Scientist: This site on a DUF3168 domain-containing protein from Paenibacillus mixes nonpolar and aromatic side chains with many charged ones, across strands and loops. How does a 64-residue helical minibinder cover the greasy parts without stranding the charges away from water?

Target: MSQALIDGLYSVLKRDEAFMAFFGLTPTSLPKDASLRLIKSKEPDQAITSKNVPQILMYVVPGRFSIRNHLVFQGKFRLDFYAPTAADARNIAQCAFELLHDKYISHESFKSFKCHLVFDDDLTTGITGVKGYLAIYDVDFVRR

Starting binder: DEEDEDEEFERILRLALKQYKEDVEELEERLKQSNSDEEDAELEYDLRKIEDLIEMLKEFEQEQ

Backbone model:
């Protein structure tokens, strides 16, 4: 699965002022500060607690080649939003939706077809003071 | 080489575009003979993919 897809996703989110503001950051925040909140992995480097939210995890999940066009990969990515309240997690997810739904993801030589939200729901965290929300997007692309 | 890889990728994009265009022609022929909500949705999907591929291919055409 292409790292360029996740890098493109990260770039789309990080360059938006309203999105970054949820994390107390800006598009020009240092990479070291942004990497504590916007995580390009299924697992964060540090355990998620009530003291280090909000955070977003972004990662690919299993996809498949199209039956109708074997040159096209029907990829999927997942965003996990963690926040102090369920409303906060959903608001961050809504902001991400406005930036990603029906949009191309581009990074360097990578460009997807328009991606679309296909599933979202509350995410049980089991962590006191931390609520979650998840979103799964279809992101089709021609594989290199 | 990077230039060879870009030329190969452009060729693959054009093949994918050709495949969607062929599917569209088939769907349009079937829809002339009978209505089908499923085939209408498939046609719309393919047309959107074609639009996206044309946009992707513009990056290769602007250098000529």
């Amino acid at each position: 699965m292409s790292q360029a897809l996740i890098d493109g996703l990260y770039s789309v989110l990080k360059r938006d002022e309203a999105f970054m503001a949820f994390f107390g950051l800006t598009p020009t925040s240092l990479p070291k500060d942004a990497s504590l909140r916007l995580i390009k992995s299924k697992e964060p480097d540090q355990a998620i607690t009530s003291k280090n939210v909000p955070q977003i995890l972004m990662y690919v999940v299993p996809g498949r080649f199209s039956i109708r066009n074997h040159l096209v990969f029907q990829g999927k990515f997942r965003l996990d939003f963690y926040a102090p309240t369920a409303a906060d997690a959903r608001n961050i997810a809504q902001c991400a939706f406005e930036l990603l739904h029906d949009k191309y993801i581009s990074h360097e030589s990578f460009k997807s077809f328009k991606c679309h939200l296909v599933f979202d729901d509350d995410l049980t965290t089991g962590i006191t003071g931390v609520k979650g929300y998840l979103a799964i997007y279809d992101v089709d692309f021609v594989r290199r | 080489d990077e230039e060879d890889e870009d030329e190969e990728f452009e060729r693959i994009l054009r093949l994918a575009l050709k495949q969607y265009k062929e599917d569209v022609e088939e769907l349009e022929e079937r829809l002339k003979q009978s209505n089908s909500d499923e085939e209408d949705a498939e046609l719309e999907y393919d047309l959107r993919k074609i639009e996206d591929l044309i946009e992707m291919l513009k990056e290769f055409e602007q250098e000529q």

Colleague: Every structure and binding effect here is computed, with nothing measured. The starting binder has no reliably predicted placement. Each mutant is built on the incumbent, the best design so far, and compared with it.

Scientist: Take Ala16Gly in binder helix 1, with no dependable contacts to go on. Gain, loss or neutral?

Colleague: A predicted loss, so Ala16 stays. The placement remains uncertain, but glycine's flexibility may weaken the helix.

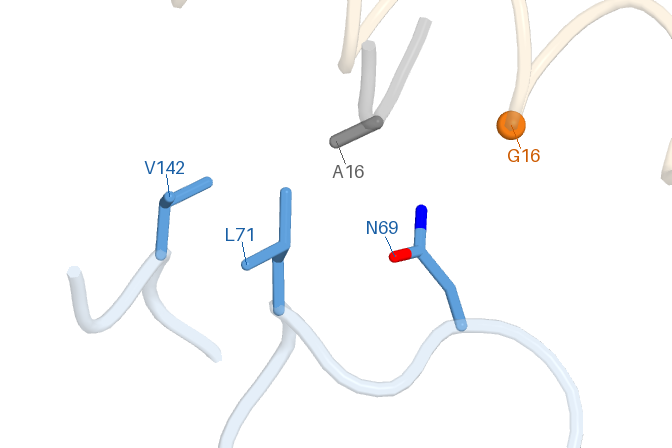
Ala16Gly, with the old side chain gray, the new residue orange, and target Asn69, Leu71 and Val142 blue. The close-ups each come from a single predicted structure, whose polar contacts are dashed; some don't hold up in repeat predictions, and the text doesn't count them.

Scientist: Phe9Leu and Met56Ile alter both helices, again without known contacts. Is binding increased, decreased or unchanged?

Colleague: Decreased, in the prediction, and both are dropped. This mutant has no settled placement either, so contacts cannot explain it.

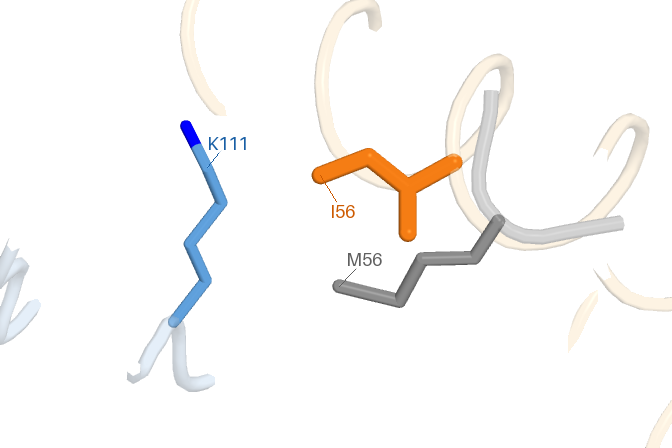
Met56Ile near target Lys111, with the old binder laid onto the new pose.

Scientist: Binder Asp23 has no established partner. Does Asp23Asn help or harm?

Colleague: It is predicted to help, and becomes the incumbent. Asn23 hydrogen-bonds to the backbone of target Arg68. An amide can donate a hydrogen bond where a carboxylate cannot, which may help anchor this loop.

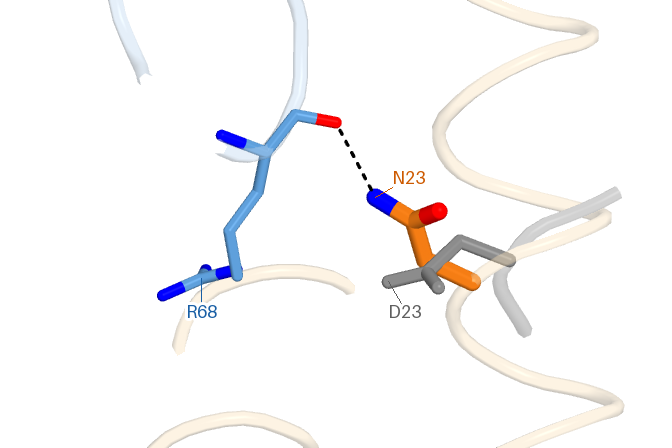
Asp23Asn beside target Arg68.

Scientist: Binder Leu13 now rests on target Val142. If I introduce Leu13Phe, does binding go down?

Colleague: Yes, predicted binding drops, so Leu13 stays. The placement becomes uncertain again; perhaps the larger ring fits poorly among these particular neighbours.

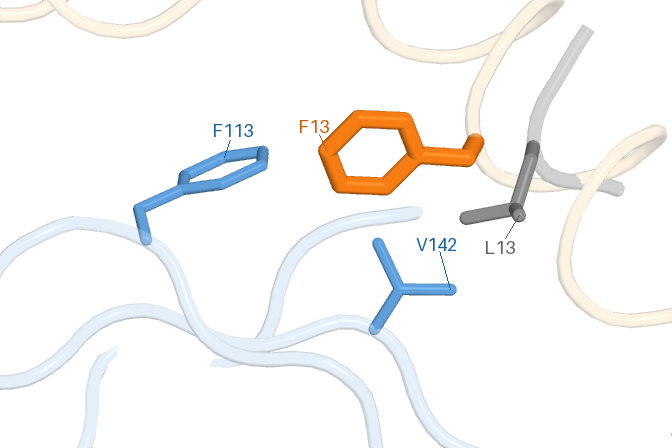
Leu13Phe with target Phe113 and Val142.

Scientist: Consider Glu39Leu with Lys49His. Glu39 has no lasting contact, while Lys49 touches target Phe113 and salt-bridges Asp140. Is the mutant at least as good as the incumbent?

Colleague: Yes, it is predicted to surpass it, and both carry forward. His49 keeps Phe113 and hydrogen-bonds to Asp140. Binder Tyr45 gains a hydrogen bond to target Gln74, while Glu42 stops packing against target Arg68. A polar ring plausibly suits adjoining aromatic and acidic partners, though Leu39, still without steady contact, may contribute.

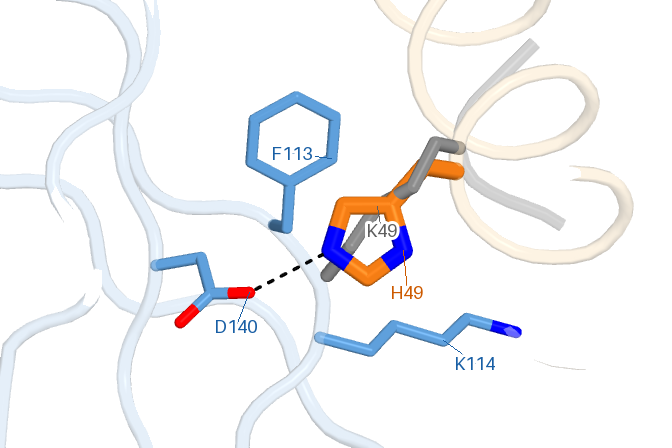
Lys49His with target Phe113, Lys114 and Asp140.

Scientist: Now Tyr20Arg, Asp52Asn, Leu53Ser and Glu59Ala. On the target, Tyr20 touches Asn69, Val72 and Phe113; Asp52 hydrogen-bonds to Tyr104 and the Lys114 backbone; Asp52 and Leu53 meet Phe113; and Glu59 pairs with Lys111. Gain, loss or neutral?

Colleague: A large predicted loss, and none is kept. No dependable placement survives. Stripping nonpolar cover from Phe113 while removing a salt bridge could explain it, but the replacements cannot be judged separately.

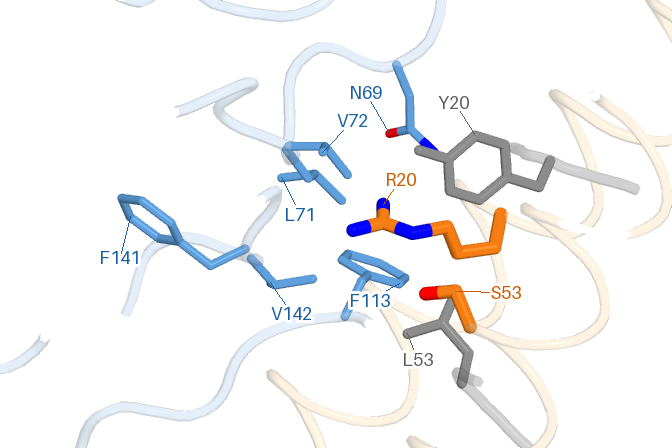
Tyr20Arg and Leu53Ser laid onto the earlier pose, near target Asn69, Val72, Phe113 and Val142.

Scientist: How would you classify Glu5Pro with Asp46Tyr? Glu5 grazes target Arg144, and Asp46 salt-bridges target Arg68.

Colleague: Predicted binding is decreased, so the incumbent stands. Pro5 makes a backbone hydrogen bond to Arg144, Tyr46 lies against Arg68, and binder Phe9 reaches target Lys111. These may not repay the lost charge pair or proline's strain on a helix.

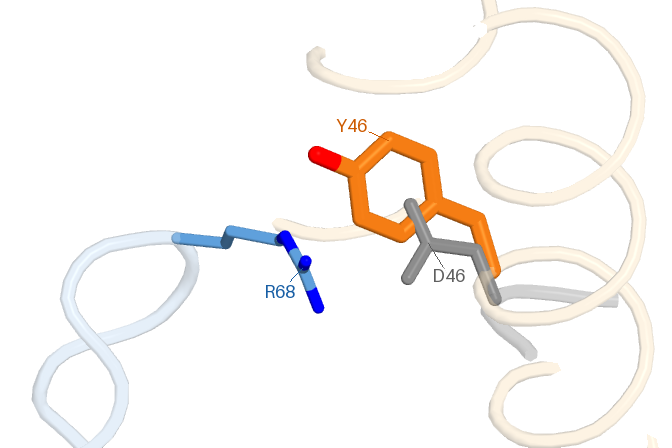
Asp46Tyr beside target Arg68.

Scientist: Does Tyr20Phe with Glu61Lys help or harm? Tyr20 covers target Asn69, Val72 and Phe113, while Glu61 has no regular partner.

Colleague: It helps predicted binding, and both are kept. Phe20 retains Asn69 and Val72, and Lys61 makes no lasting contact. The hydroxyl may have been costly to bury, although the charge reversal could also matter.

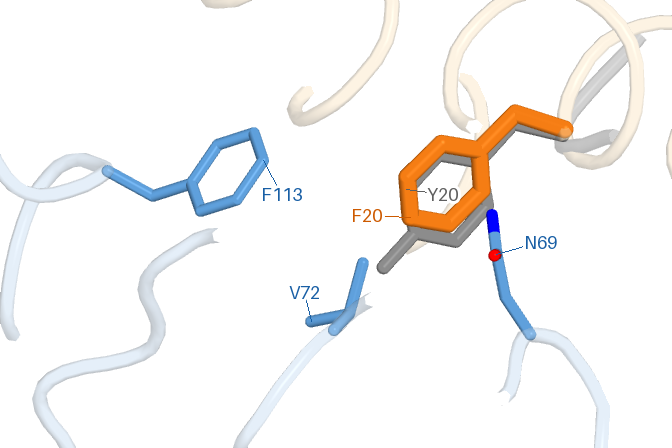
Tyr20Phe with target Asn69, Val72 and Phe113.

Scientist: If I introduce Glu5Ile and Leu53Ala, does binding fall? Glu5 skims target Arg144, and Leu53 sits against target Phe113.

Colleague: No, it is predicted to rise, giving a new incumbent. Ile5 has no steady partner and Ala53 only brushes Phe113. Binder Phe9 moves from target Arg144 to Lys111, and Ile12 gains target Val142 and Arg144. Leu13 loses Val142, and Asp52 loses its hydrogen bond to target Tyr104. The helices may be resettling, since the new side chains' own contacts explain little.

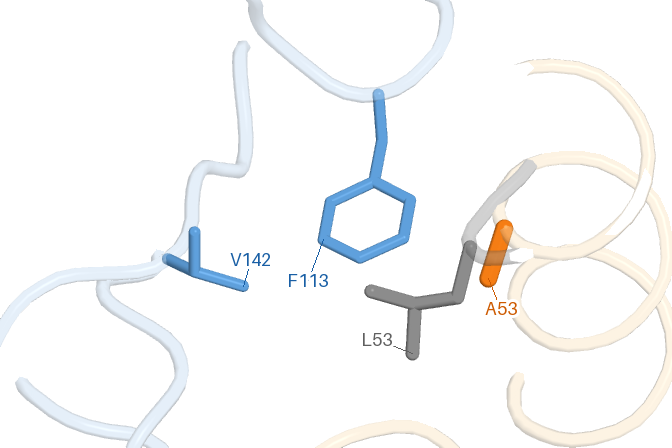
Leu53Ala with target Phe113 and Val142.

Scientist: Does Glu42Tyr with His49Tyr at least match the incumbent? Glu42 salt-bridges target Arg68, while His49 touches target Phe113 and hydrogen-bonds to Asp140.

Colleague: No, it falls far short in the prediction and is discarded. Tyr49 keeps the same kinds of contact, while Tyr42 merely leans on Arg68. The missing salt bridge is a plausible cause, as is extra bulk at 49.

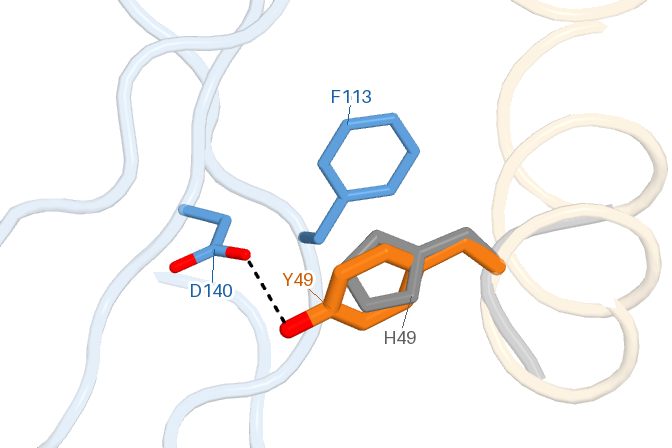
His49Tyr with target Phe113 and Asp140.

Scientist: Asp40Gln, Leu57Ile and Phe60Leu change helix 2 residues with no persistent target contact. Gain, loss or neutral?

Colleague: A predicted gain, and all three stay. Leu60 just reaches target Lys111, while the others remain unengaged. Binder Ile5 takes over target Arg144 from Ile12, Phe9 trades target Val142 for Phe110 and Arg143, and Leu13 leaves target Phe113. Altered packing between the helices may reposition helix 1.

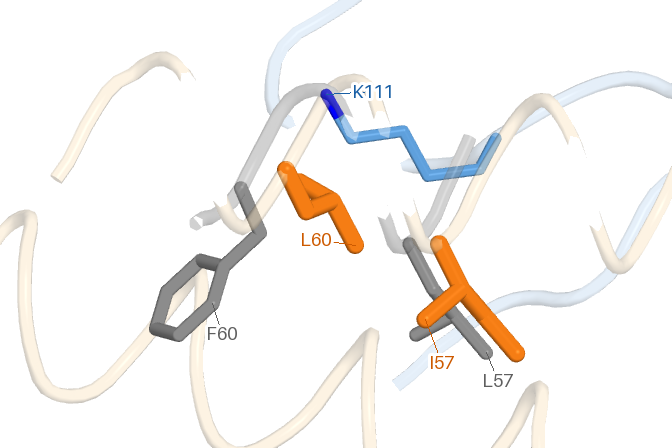
Phe60Leu and Leu57Ile with target Lys111.

Scientist: Classify Asn23Asp with Asp52Arg. Asn23 hydrogen-bonds to the backbone of target Arg68. Asp52 contacts target Tyr104, Phe113 and Lys114, bonding to that lysine's backbone.

Colleague: Predicted binding is sharply decreased, so neither stays. Asp23 swaps those hydrogen bonds for a salt bridge with Arg68, and Arg52 keeps only Phe113. Binder Phe20 loses Phe113, and binder Glu55 loses Tyr104. Bonds to the target backbone seem valuable here, and arginine may also be repelled by Lys114.

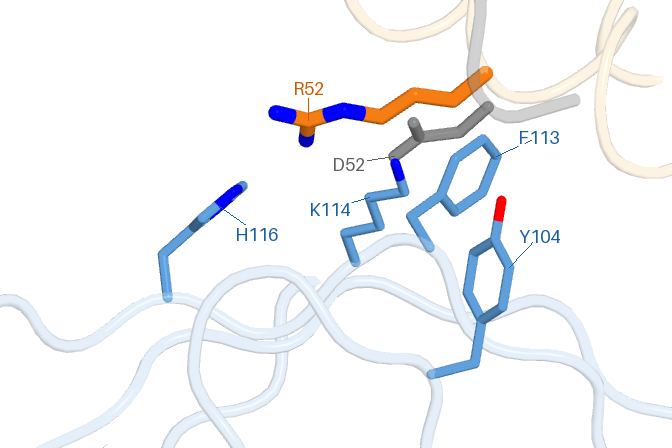
Asp52Arg with target Tyr104, Phe113, Lys114 and His116.

Scientist: Tell me plainly whether Phe9Tyr with Asp52Phe helps or harms. Phe9 touches target Phe110, Lys111, Arg143 and Arg144, and Asp52 still bonds to the target's Lys114 backbone.

Colleague: It harms predicted binding greatly and is set aside. Tyr9 touches only target Lys111 and Val142. Phe52 keeps the aspartate's neighbours but cannot make its hydrogen bond, and binder Ile5, Asn23 and His49 also lose contacts. Either that missing bond or a poorly accommodated hydroxyl could be responsible.

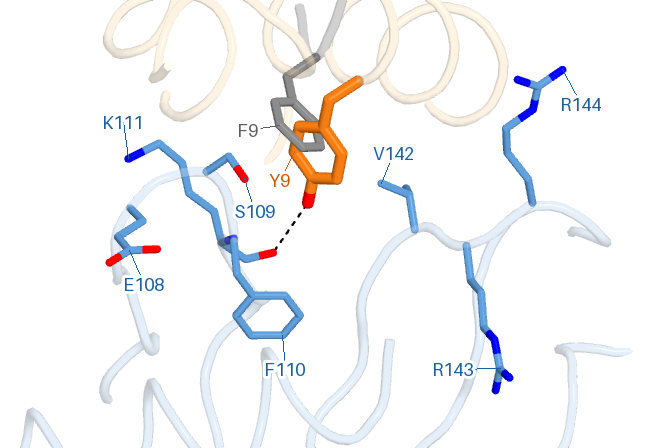
Phe9Tyr with target Glu108 to Lys111 and Val142 to Arg144.

Scientist: With Ile5Phe and Phe9Leu, does binding go down? Ile5 rests on target Arg144, and Phe9 sits as before.

Colleague: No, it holds about steady in the prediction, and the incumbent remains. Leu9 keeps only target Lys111, but Phe5 reaches target Ser109 and Phe110, perhaps standing in for the lost ring. Among other shifts, binder Glu59 gains a salt bridge to Lys111 as Glu55 loses one to target Lys114.

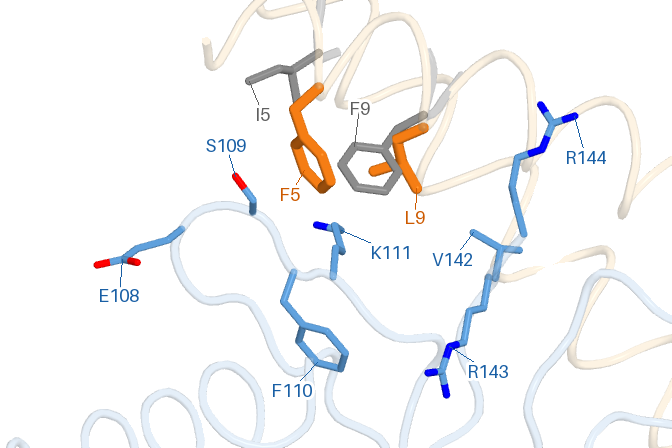
Phe9Leu and Ile5Phe with target Glu108 to Lys111 and Val142 to Arg144.

Scientist: Take Asp6Asn, Glu7Arg, Ile12Leu and Leu13Phe. The first two positions lack steady contacts, and the others touch target Val142. Does this clear the incumbent's bar?

Colleague: Yes, it is predicted to surpass it, and all four carry forward. Leu12 keeps Val142, while Phe13 spans target Lys111, Phe113 and Val142. Asn6 grazes Lys111, and Arg7 stays unengaged. Binder Leu60 settles against Lys111, though His49 and Met56 lose some packing. The ring's wider coverage may help, but Leu13Phe alone was unfavourable earlier, so any benefit seems to depend on its surroundings.

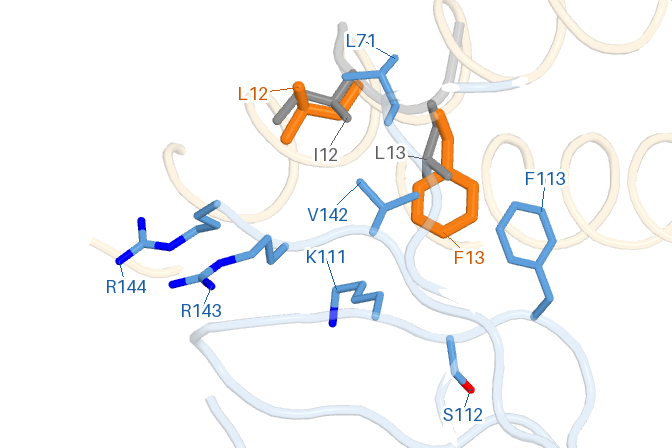
Ile12Leu and Leu13Phe near target Leu71, Lys111, Phe113 and Val142.

Scientist: Label Phe9Tyr with Asn23Met as gain, loss or neutral. Phe9 now contacts target Glu108 through Lys111, Arg143 and Arg144, while Asn23 bonds to the target's Arg68 backbone.

Colleague: A large predicted loss, so the incumbent stays. The mutant has no trustworthy placement. Methionine cannot reproduce the amide's hydrogen bond, and tyrosine may fit poorly, though it never appears as a lone replacement.

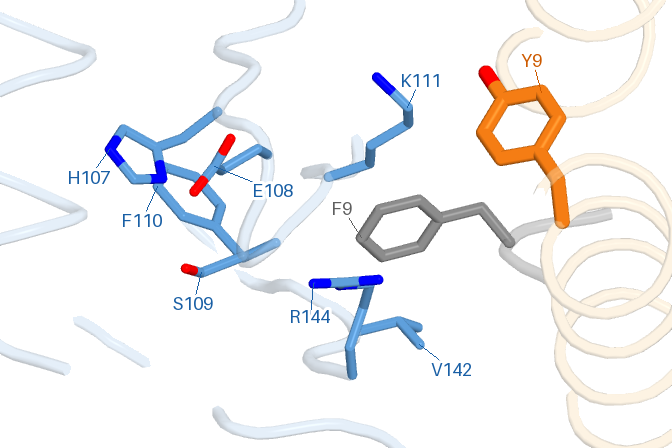
Phe9Tyr laid onto the earlier pose, with target His107 to Lys111, Val142 and Arg144.

Scientist: With Leu15Val and Arg30Met, is binding increased, decreased or unchanged? Leu15 brushes target Leu71, and Arg30 has no lasting partner.

Colleague: Essentially unchanged, as computed, and neither is adopted. Val15 meets Leu71 as binder Ala16 loses it, Leu60 leaves target Lys111, and Met30 stays unengaged. These small exchanges probably cancel.

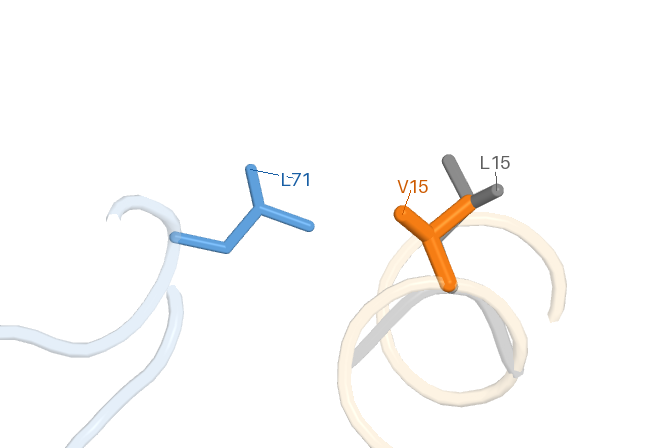
Leu15Val beside target Leu71.

Scientist: Does Phe13Val with Phe20Met help or harm? Both rings touch target Phe113; Phe13 also covers target Lys111 and Val142, and Phe20 covers target Asn69 and Val72.

Colleague: It harms predicted binding severely and is rejected. Val13 retains only Val142, and Met20 only Phe113. Binder Ile5 and Glu8 lose target Arg144, while Leu12, His49 and Asp52 gain contacts. Those gains apparently cannot replace the broad cover of the rings.

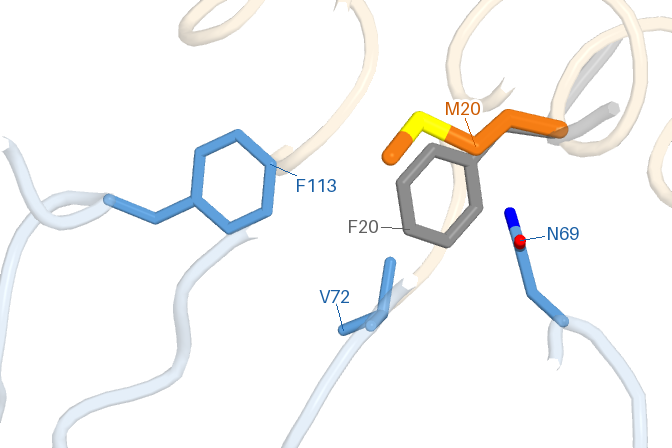
Phe20Met with target Asn69, Val72 and Phe113.

Scientist: Which design comes out best overall?

Colleague: The incumbent formed by adding Asp6Asn, Glu7Arg, Ile12Leu and Leu13Phe. It has a confidently modelled interface and is predicted to bind far better than the start.

Final binder: DEEDINREFERLFRLALKQFKENVEELEERLKQSNSDELQAELEYDLRHIEDAIEMIKELKQEQ

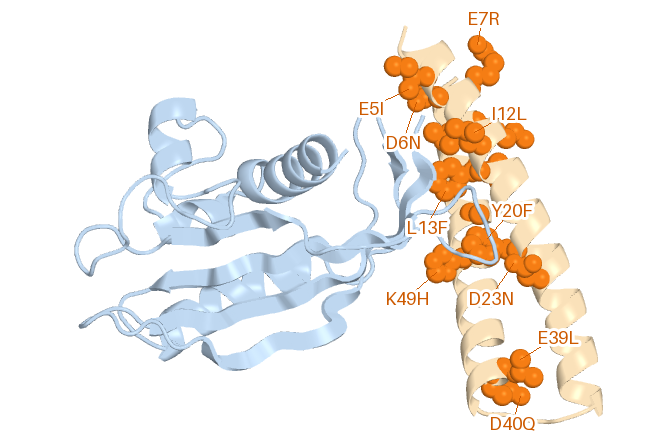
The final complex, with the target pale blue, the binder pale orange, and side chains that differ from the start as orange spheres.

Scientist: So what does this target want from a binder?

Colleague: The predictions favor a nonpolar face on helix 1. Binder Phe9 lies between the target's Glu108 to Lys111 stretch and its terminal arginines, Leu12 covers target Val142, and Phe13 and Phe20 share target Phe113. The ring at 13 appears to need suitable neighbours.

Around that face, they favor well-placed polar groups. Binder Asn23 and Asp52 bond to the backbones of target Arg68 and Lys114, respectively, and binder Tyr45 and His49 bond to target Asp140. Binder Glu8, Glu42 and Glu55 pair with target Arg144, Arg68 and Lys114, in that order.

They disfavor glycine at binder position 16 and aspartate at 23. With less certainty, because the replacements came in groups, they also argue against tyrosine at 9, methionine at 23, giving up the rings at 13 and 20, and trading the acids at 42, 46 or 52 for bulky side chains.